The target is a phosphopantetheine-binding protein from Streptomyces.

Target sequence: MTFDELKNLLVSLGLDPAEITPESTREEAGLDSLLLTELALVLRKERGIPVPEEELYAAPTVAAIEGLVARYAAVA

Starting antibody Fv, with heavy (HC) and light (LC) chains each numbered sequentially: VH: QVQLQESGPGLVKPSQTLSLTCSFSGFSLSTRGMGVGWIRQPSGKGLEWLAHIDWDDDKYYNPSLKSRLTISKDTSKNQVSLKITSVTAADTAVYFCARIGFVSLSLDSWGQGTLVTVSS VL: DIQMTQSTSSLSASVGDRVTITCRASQSILVNLNWYQQKPGKAVKLLIYWASTLQSGVPSRFSGSGSGTDYTLTISSLQQEDFATYFCQQGFSLSLTFGQGTKLEIK

Here is the predicted structure of the unmutated complex.
């Protein structure tokens, strides 16, 4: 999953595309714990990418989230 | 407190349809990320997953049994049902229902199980 | 279909022992591994999910580890109430599968 694909996914969850850059913190992008849980569900159910939600909670930036998604997708 | 309880016929004749109901409390299948599944265990043997149903009414079946299984839910009654057609002695087992958390696909709360015997 | 193998069907141990139970997947499951405890006449209990995360209310003497295909459940100091059958289960696929179980018995 590329950065642009992740961005499109986050926008589909209701986030503002203008606030989503690789350097964006979760707060700057508008990702609270509820939306991170929602992201984990969508990644599992719709993309087949099971990512532990605790690792998503610990990720400081959108780029870090992209790295987690890549790691869990690459070995599937 | 999350609780699940299975109910079933106890005894079923070969070739008939086995119907099971899971009644639960402490959560709802209207909640995103929740599901309910069925697992069985023949006497002295291991656990076999049969099916589960999620909050969006999507259904997932064990491929080796898929043609014989039907899972459904009634969200307003907090019930999930399983039907198994054309039963044989191989379907004799304790049947469990359990709540599934959909991120981990872990079965975090189980019923006590109900014994179903298939006998002529 | 992802097969889960618990090569040891029965294990004998004494109270106070360190016990390790193993589980192997037929393919990498990326820490999508859950552990369960079953005692006769009792509801099955989730112990560990995501290979190493302890379920709420489970004693800290239980721990899990592993990656890829190989996973372990460890009980650091066996208690009398820990004699039970232990199952691993993969949650990588939406088609769930369990190991055959490992029965932990009093030596």
């Amino acid at each position: 999953m590329t950065f642009d694909e992740l961005k499109n996914l986050l926008v589909s969850l209701g986030l503002d595309p203008a606030e989503i850059t690789p350097e964006s913190t979760r707060e700057e992008a508008g990702l609270d714990s509820l939306l991170l849980t929602e992201l984990a569900l969508v990644l599992r159910k719709e993309r087949g990418i099971p990512v532990p939600e605790e690792e998503l909670y610990a990720a400081p930036t959108v780029a870090a989230i992209e790295g987690l998604v890549a790691r869990y997708a690459a070995v599937a | 407190q999350v609780q699940l309880q299975e109910s079933g016929p106890g005894l079923v004749k070969p070739s008939q349809t086995l119907s099971l109901t899971c009644s639960f409390s402490g959560f709802s299948l209207s909640t995103r990320g929740m599901g309910v599944g069925w697992i069985r265990q023949p006497s002295g043997k291991g656990l076999e997953w049969l099916a589960h149903i999620d909050w969006d009414d999507d259904k997932y079946y064990n491929p080796s049994l898929k043609s014989r299984l039907t899972i459904s839910k009634d969200t307003s009654k907090n019930q999930v049902s399983l039907k198994i057609t054309s039963v044989t002695a191989a379907d004799t087992a304790v049947y469990f229902c359990a709540r599934i958390g959909f991120v981990s696909l872990s079965l975090d709360s189980w019923g006590q199980g109900t014994l179903v015997t298939v006998s002529s | 279909d992802i097969q889960m193998t618990q090569s040891t069907s029965s294990l004998s141990a004494s109270v106070g022992d360190r016990v390790t139970i193993t589980c192997r997947a037929s393919q990498s499951i990326l820490v999508n591994l859950n552990w369960y405890q079953q005692k006769p006449g009792k509801a099955v209990k989730l112990l560990i999910y995501w290979a190493s995360t302890l379920q709420s209310g489970v004693p800290s003497r239980f721990s899990g580890s592993g990656s890829g295909t190989d996973y372990t459940l460890t009980i650091s100091s066996l208690q009398q109430e820990d004699f039970a059958t232990y199952f691993c289960q993969q949650g990588f696929s939406l088609s769930l599968t369990f190991g055959q179980g490992t029965k932990l018995e009093i030596k």

All structures and effects on binding described here are computed predictions rather than measurements.

## Candidate 1: LC Gly91

Tyrosine in place of LC Gly91 is predicted to be severely damaging relative to the starting design, which serves as the template. The glycine backbone hydrogen-bonds to target Arg44, whereas the tyrosine variant cannot be placed reliably on the target. There may be no room for a ring so close to that bond.

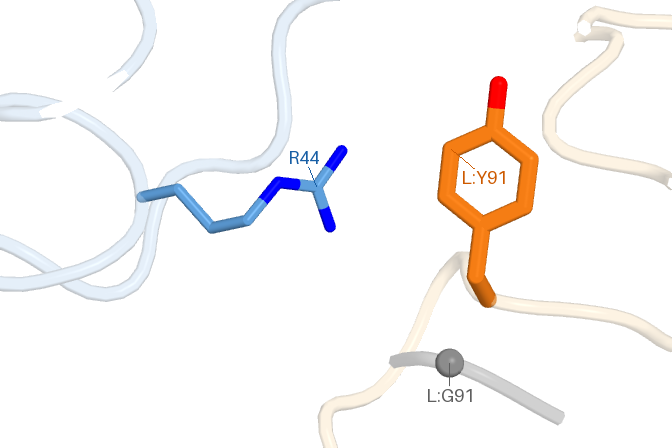
Tyrosine (orange) in place of LC Gly91 (gray), with target Arg44 (blue). Dashes in these pictures mark polar contacts in a single prediction; the text goes by what most predictions agree on, which may be fewer bonds.

## Candidate 2: HC Asp58

With glutamate in place of HC Asp58, predicted binding is reduced. Both acids form a salt bridge with target Lys45, so the contacts leave the difference unexplained. Possibly the shorter aspartate positions its charge with less loss of flexibility.

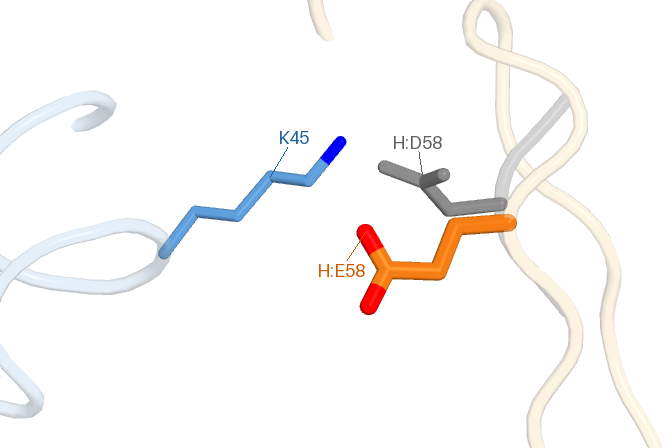
Glutamate in place of HC Asp58, with target Lys45.

## Candidate 3: HC Ser104

Isoleucine in place of HC Ser104 ranks far worse than the template. The serine, in CDR-H3, only grazes target Arg44, yet its replacement leaves no dependable model of the complex. A branched side chain may disturb the loop, where HC Val103 and Leu105 both engage that arginine.

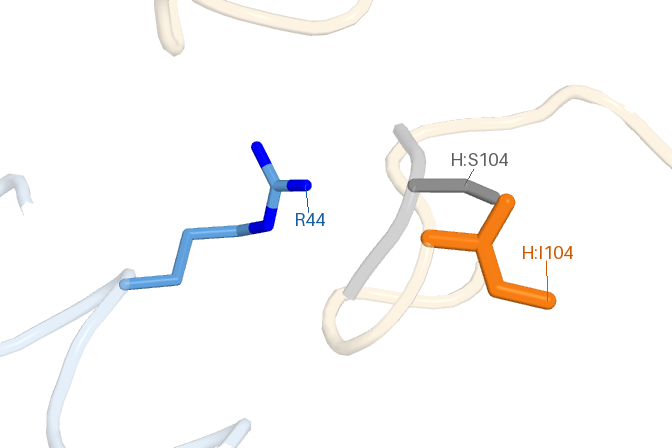
Isoleucine in place of HC Ser104, beside target Arg44.

## Candidate 4: LC Leu30

The modelled interface deteriorates sharply with tyrosine in place of LC Leu30. Leucine rests against target Tyr72 and Val75; with tyrosine, the binding mode becomes uncertain. This helical patch probably suits a compact aliphatic group better than a long ring with a polar tip.

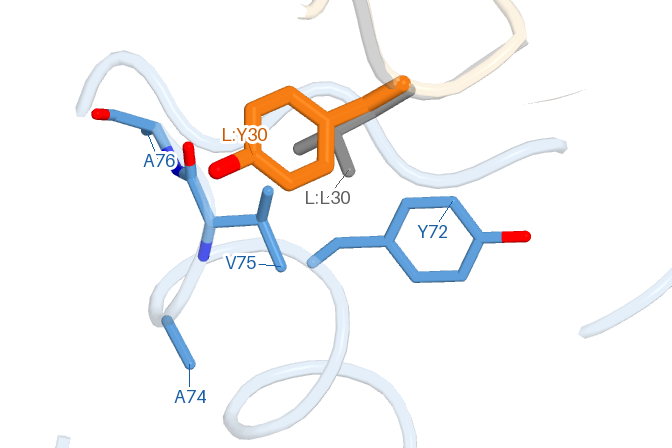
Tyrosine in place of LC Leu30, overlaid on the template's pose, with target Tyr72, Ala74, Val75 and Ala76.

## Candidate 5: HC Phe102

Arginine in place of HC Phe102 is predicted to be strongly deleterious. The phenylalanine makes only marginal contact with target Leu41 and Arg44, and no convincing complex emerges for the variant. Repulsion from target Arg44 and Lys45 is a plausible contributor, as is loss of the ring.

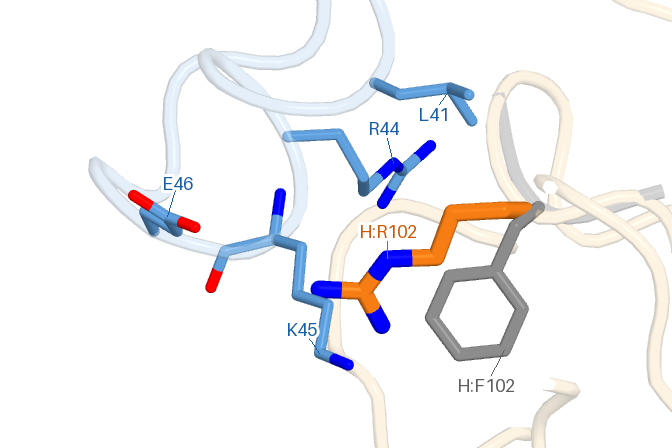
Arginine in place of HC Phe102, overlaid on the template's pose, with target Leu41, Arg44, Lys45 and Glu46.

## Candidate 6: HC Tyr60

Tryptophan in place of HC Tyr60 leaves predicted binding essentially unchanged. The larger ring packs against target Lys45, which tyrosine scarcely reaches, but LC Phe92 loses its backbone hydrogen bond to target Arg44. Gain and loss may cancel, and the template keeps its tyrosine.

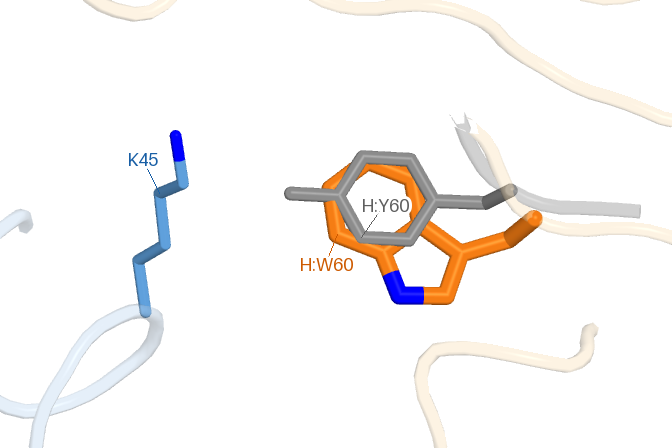
Tryptophan in place of HC Tyr60, with target Lys45.

## Candidate 7: LC Val31

With leucine in place of LC Val31, predicted binding is greatly reduced. Valine only brushes target Tyr72, and the variant has no well-defined placement. So faint a contact does not explain the effect, although valine might help shape CDR-L1.

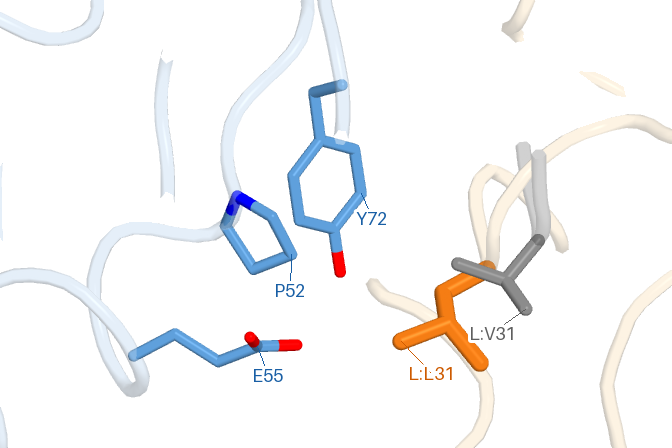
Leucine in place of LC Val31, with target Pro52, Glu55 and Tyr72.

## Candidate 8: HC Ser104

Histidine in place of HC Ser104 ranks worse. Like serine, it hardly meets target Arg44, but HC Val103 loses its packing against target Ala40 and Glu53, and LC Phe92 its backbone bond to target Arg44. Together with the isoleucine result, this suggests that bulk here unsettles neighbouring contacts.

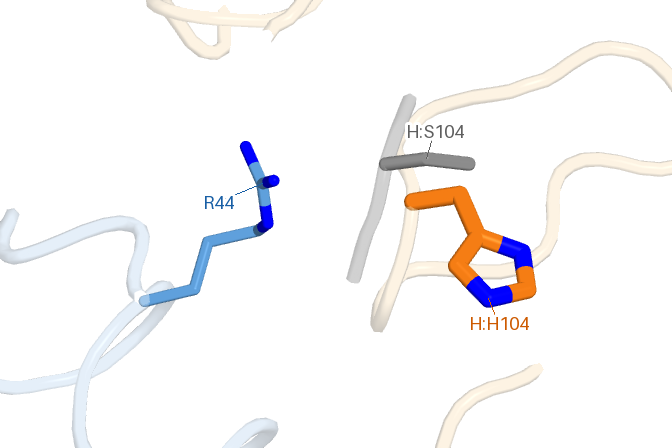
Histidine in place of HC Ser104, beside target Arg44.

## Candidate 9: HC Asp58

Tryptophan in place of HC Asp58 is predicted to be highly damaging. The substitution removes a salt bridge to target Lys45 and yields no trustworthy bound structure. Since glutamate costs less, both charge and compactness appear to matter.

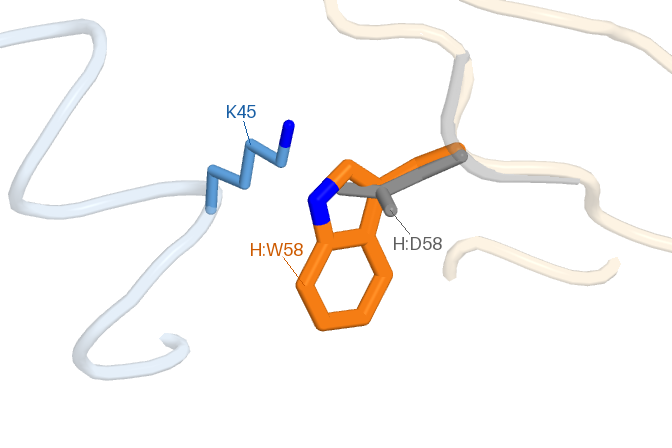
Tryptophan in place of HC Asp58, overlaid on the template's pose, with target Lys45.

## Candidate 10: HC Phe102

The modelled interface deteriorates with glutamine in place of HC Phe102. Either residue only skims target Leu41 and Arg44, so the contacts offer no explanation. As arginine also fares poorly, the position may prefer a hydrophobic ring.

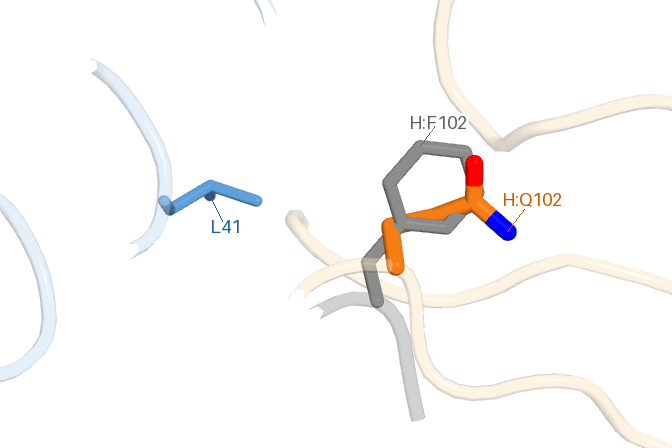
Glutamine in place of HC Phe102, with target Leu41.

## Candidate 11: LC Asn32

Glutamine in place of LC Asn32 is predicted to be deleterious. It retains the hydrogen bond to target Arg44 and exchanges packing against target Pro50 for a bond to that residue's backbone. Meanwhile, LC Trp50 shifts from target Pro50 and Val51 to Glu53 and Glu54, and HC Val103 loses target Ala40. The rearrangement around the longer amide apparently outweighs the new bond.

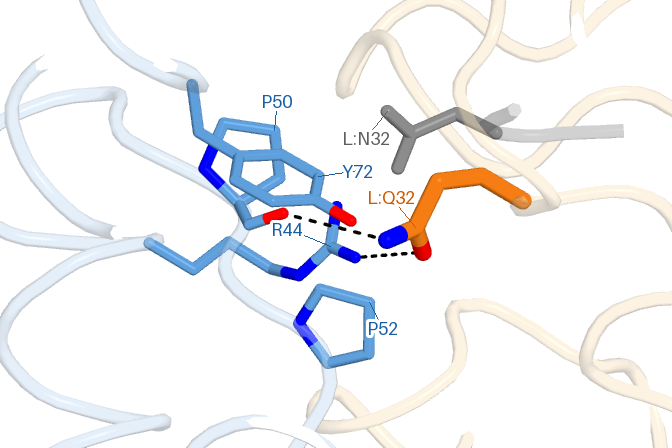
Glutamine in place of LC Asn32, with target Arg44, Pro50, Pro52 and Tyr72.

## Candidate 12: LC Leu30

With isoleucine in place of LC Leu30, predicted binding is improved, and this candidate becomes the template. Isoleucine covers target Tyr72 and Val75 as leucine does. Elsewhere, HC Phe102 settles against target Arg44 and Lys45, while LC Asn32 loses its bond to target Arg44 and its packing against target Pro50. Branching nearer the backbone may reseat the antibody while preserving the aliphatic contact.

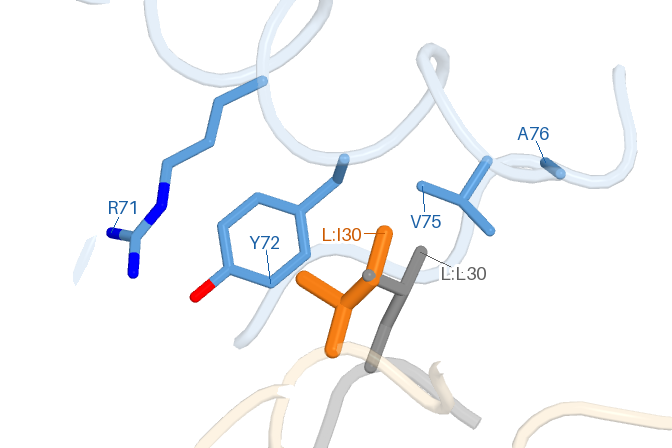
Isoleucine in place of LC Leu30, with target Arg71, Tyr72, Val75 and Ala76.

## Candidate 13: HC Arg32

Lysine in place of HC Arg32 ranks far worse than the new template. Arginine forms a salt bridge with target Glu38, whereas the lysine variant finds no reliable orientation despite keeping the charge. The broad, planar guanidinium group probably offers hydrogen-bonding geometry that an amine cannot reproduce.

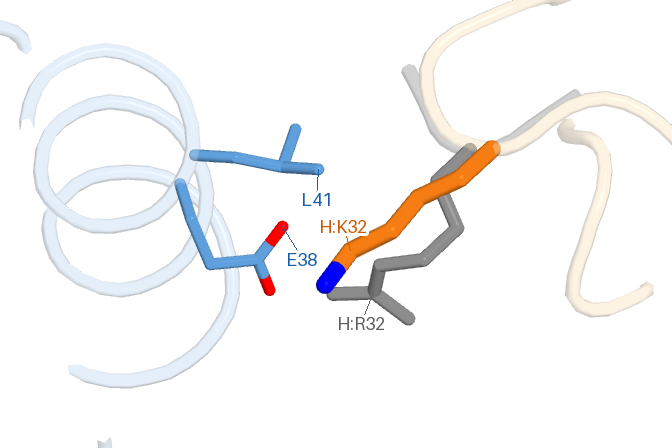
Lysine in place of HC Arg32, overlaid on the template's pose, with target Glu38 and Leu41.

## Candidate 14: HC Phe102

Glutamine in place of HC Phe102, now alongside LC Ile30, again reduces predicted binding. In this template the ring lies against target Arg44 and Lys45, while glutamine makes only glancing contact with target Leu41 and Arg44. An aromatic face likely suits the hydrocarbon stems of those basic residues better than an amide does.

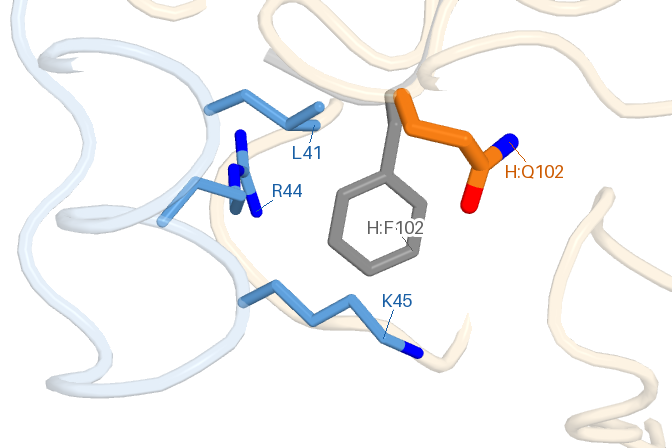
Glutamine in place of HC Phe102, with target Leu41, Arg44 and Lys45.

## Candidate 15: HC Leu105

Glycine in place of HC Leu105 is predicted to be damaging. Leucine leans against target Arg44; glycine makes no lasting contact, and HC Val103 also loses target Glu53. Lost packing and a more flexible loop could both contribute.

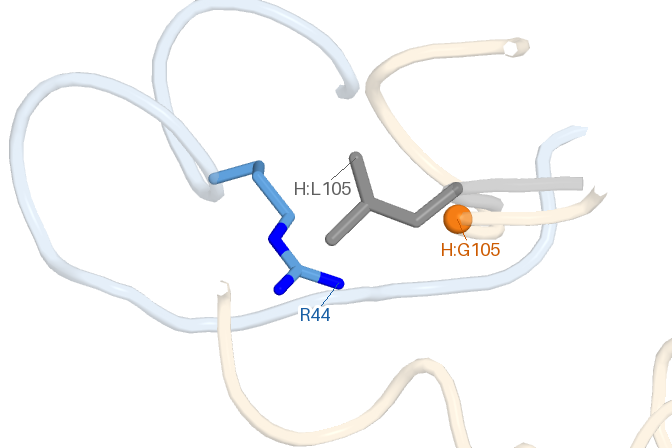
Glycine in place of HC Leu105, with target Arg44.

## Candidate 16: LC Trp50

With isoleucine in place of LC Trp50, the modelled interface improves greatly, and the substitution is kept. Tryptophan lies along target Pro50, Val51 and Pro52, whereas isoleucine meets target Pro52 and Glu54. HC Phe102 gains a backbone hydrogen bond to target Arg44, HC Asp56 adds packing against target Lys45, and LC Ile30 reaches target Arg71, although HC Val103 loses target Glu53. The smaller side chain may let both chains sit closer to the target.

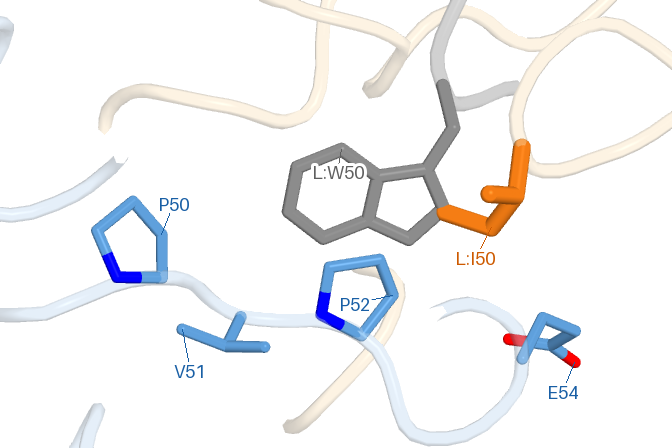
Isoleucine in place of LC Trp50, with target Pro50, Val51, Pro52 and Glu54.

## The resulting design

Candidate 16 is the best design overall, carrying isoleucine in place of both LC Leu30 and LC Trp50. It ranks far better than the starting design, and its interface is predicted with confidence.

Final sequence: VH: QVQLQESGPGLVKPSQTLSLTCSFSGFSLSTRGMGVGWIRQPSGKGLEWLAHIDWDDDKYYNPSLKSRLTISKDTSKNQVSLKITSVTAADTAVYFCARIGFVSLSLDSWGQGTLVTVSS VL: DIQMTQSTSSLSASVGDRVTITCRASQSIIVNLNWYQQKPGKAVKLLIYIASTLQSGVPSRFSGSGSGTDYTLTISSLQQEDFATYFCQQGFSLSLTFGQGTKLEIK

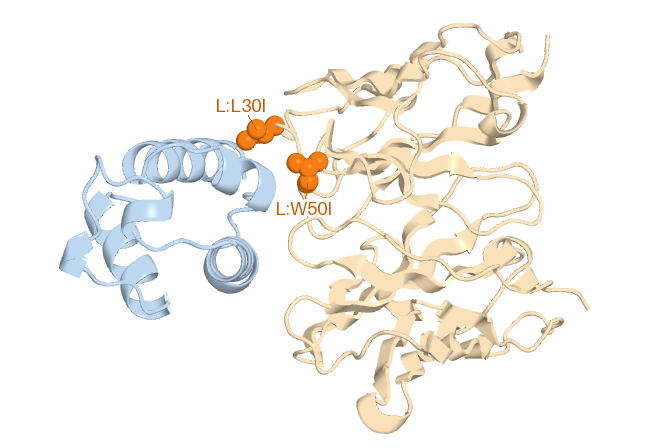
The final complex, with the target pale blue, the binder pale orange and the substituted side chains, LC Ile30 and Ile50, as orange spheres.

## What the predictions favor

The predictions favor a binder organised around target Arg44 and Lys45. The lysine pairs with short acids at HC Asp54, Asp56 and Asp58, with HC Trp55 alongside. The arginine bonds to the backbones of HC Phe102, HC Val103, LC Gly91 and LC Phe92, and is flanked by the hydrophobic side chains of HC Phe102 and Leu105. Nearby, HC Val103 covers target Ala40 and Leu41, and target Glu38 is better served by arginine than lysine at HC position 32. Several of these residues, including HC Asp54, Trp55, Asp56 and Val103, are never varied, so their roles rest on modelled contacts alone.

On the light chain, the predictions favor compact, branched hydrophobic residues: LC Ile30 against target Arg71, Tyr72 and Val75, and LC Ile50 against target Pro52 and Glu54. They disfavor the aromatic alternatives seen at those positions, added bulk at LC Gly91, LC Val31 or HC Ser104, longer side chains at HC Asp58 or LC Asn32, polar or cationic replacements for HC Phe102, and removal of the HC Leu105 side chain.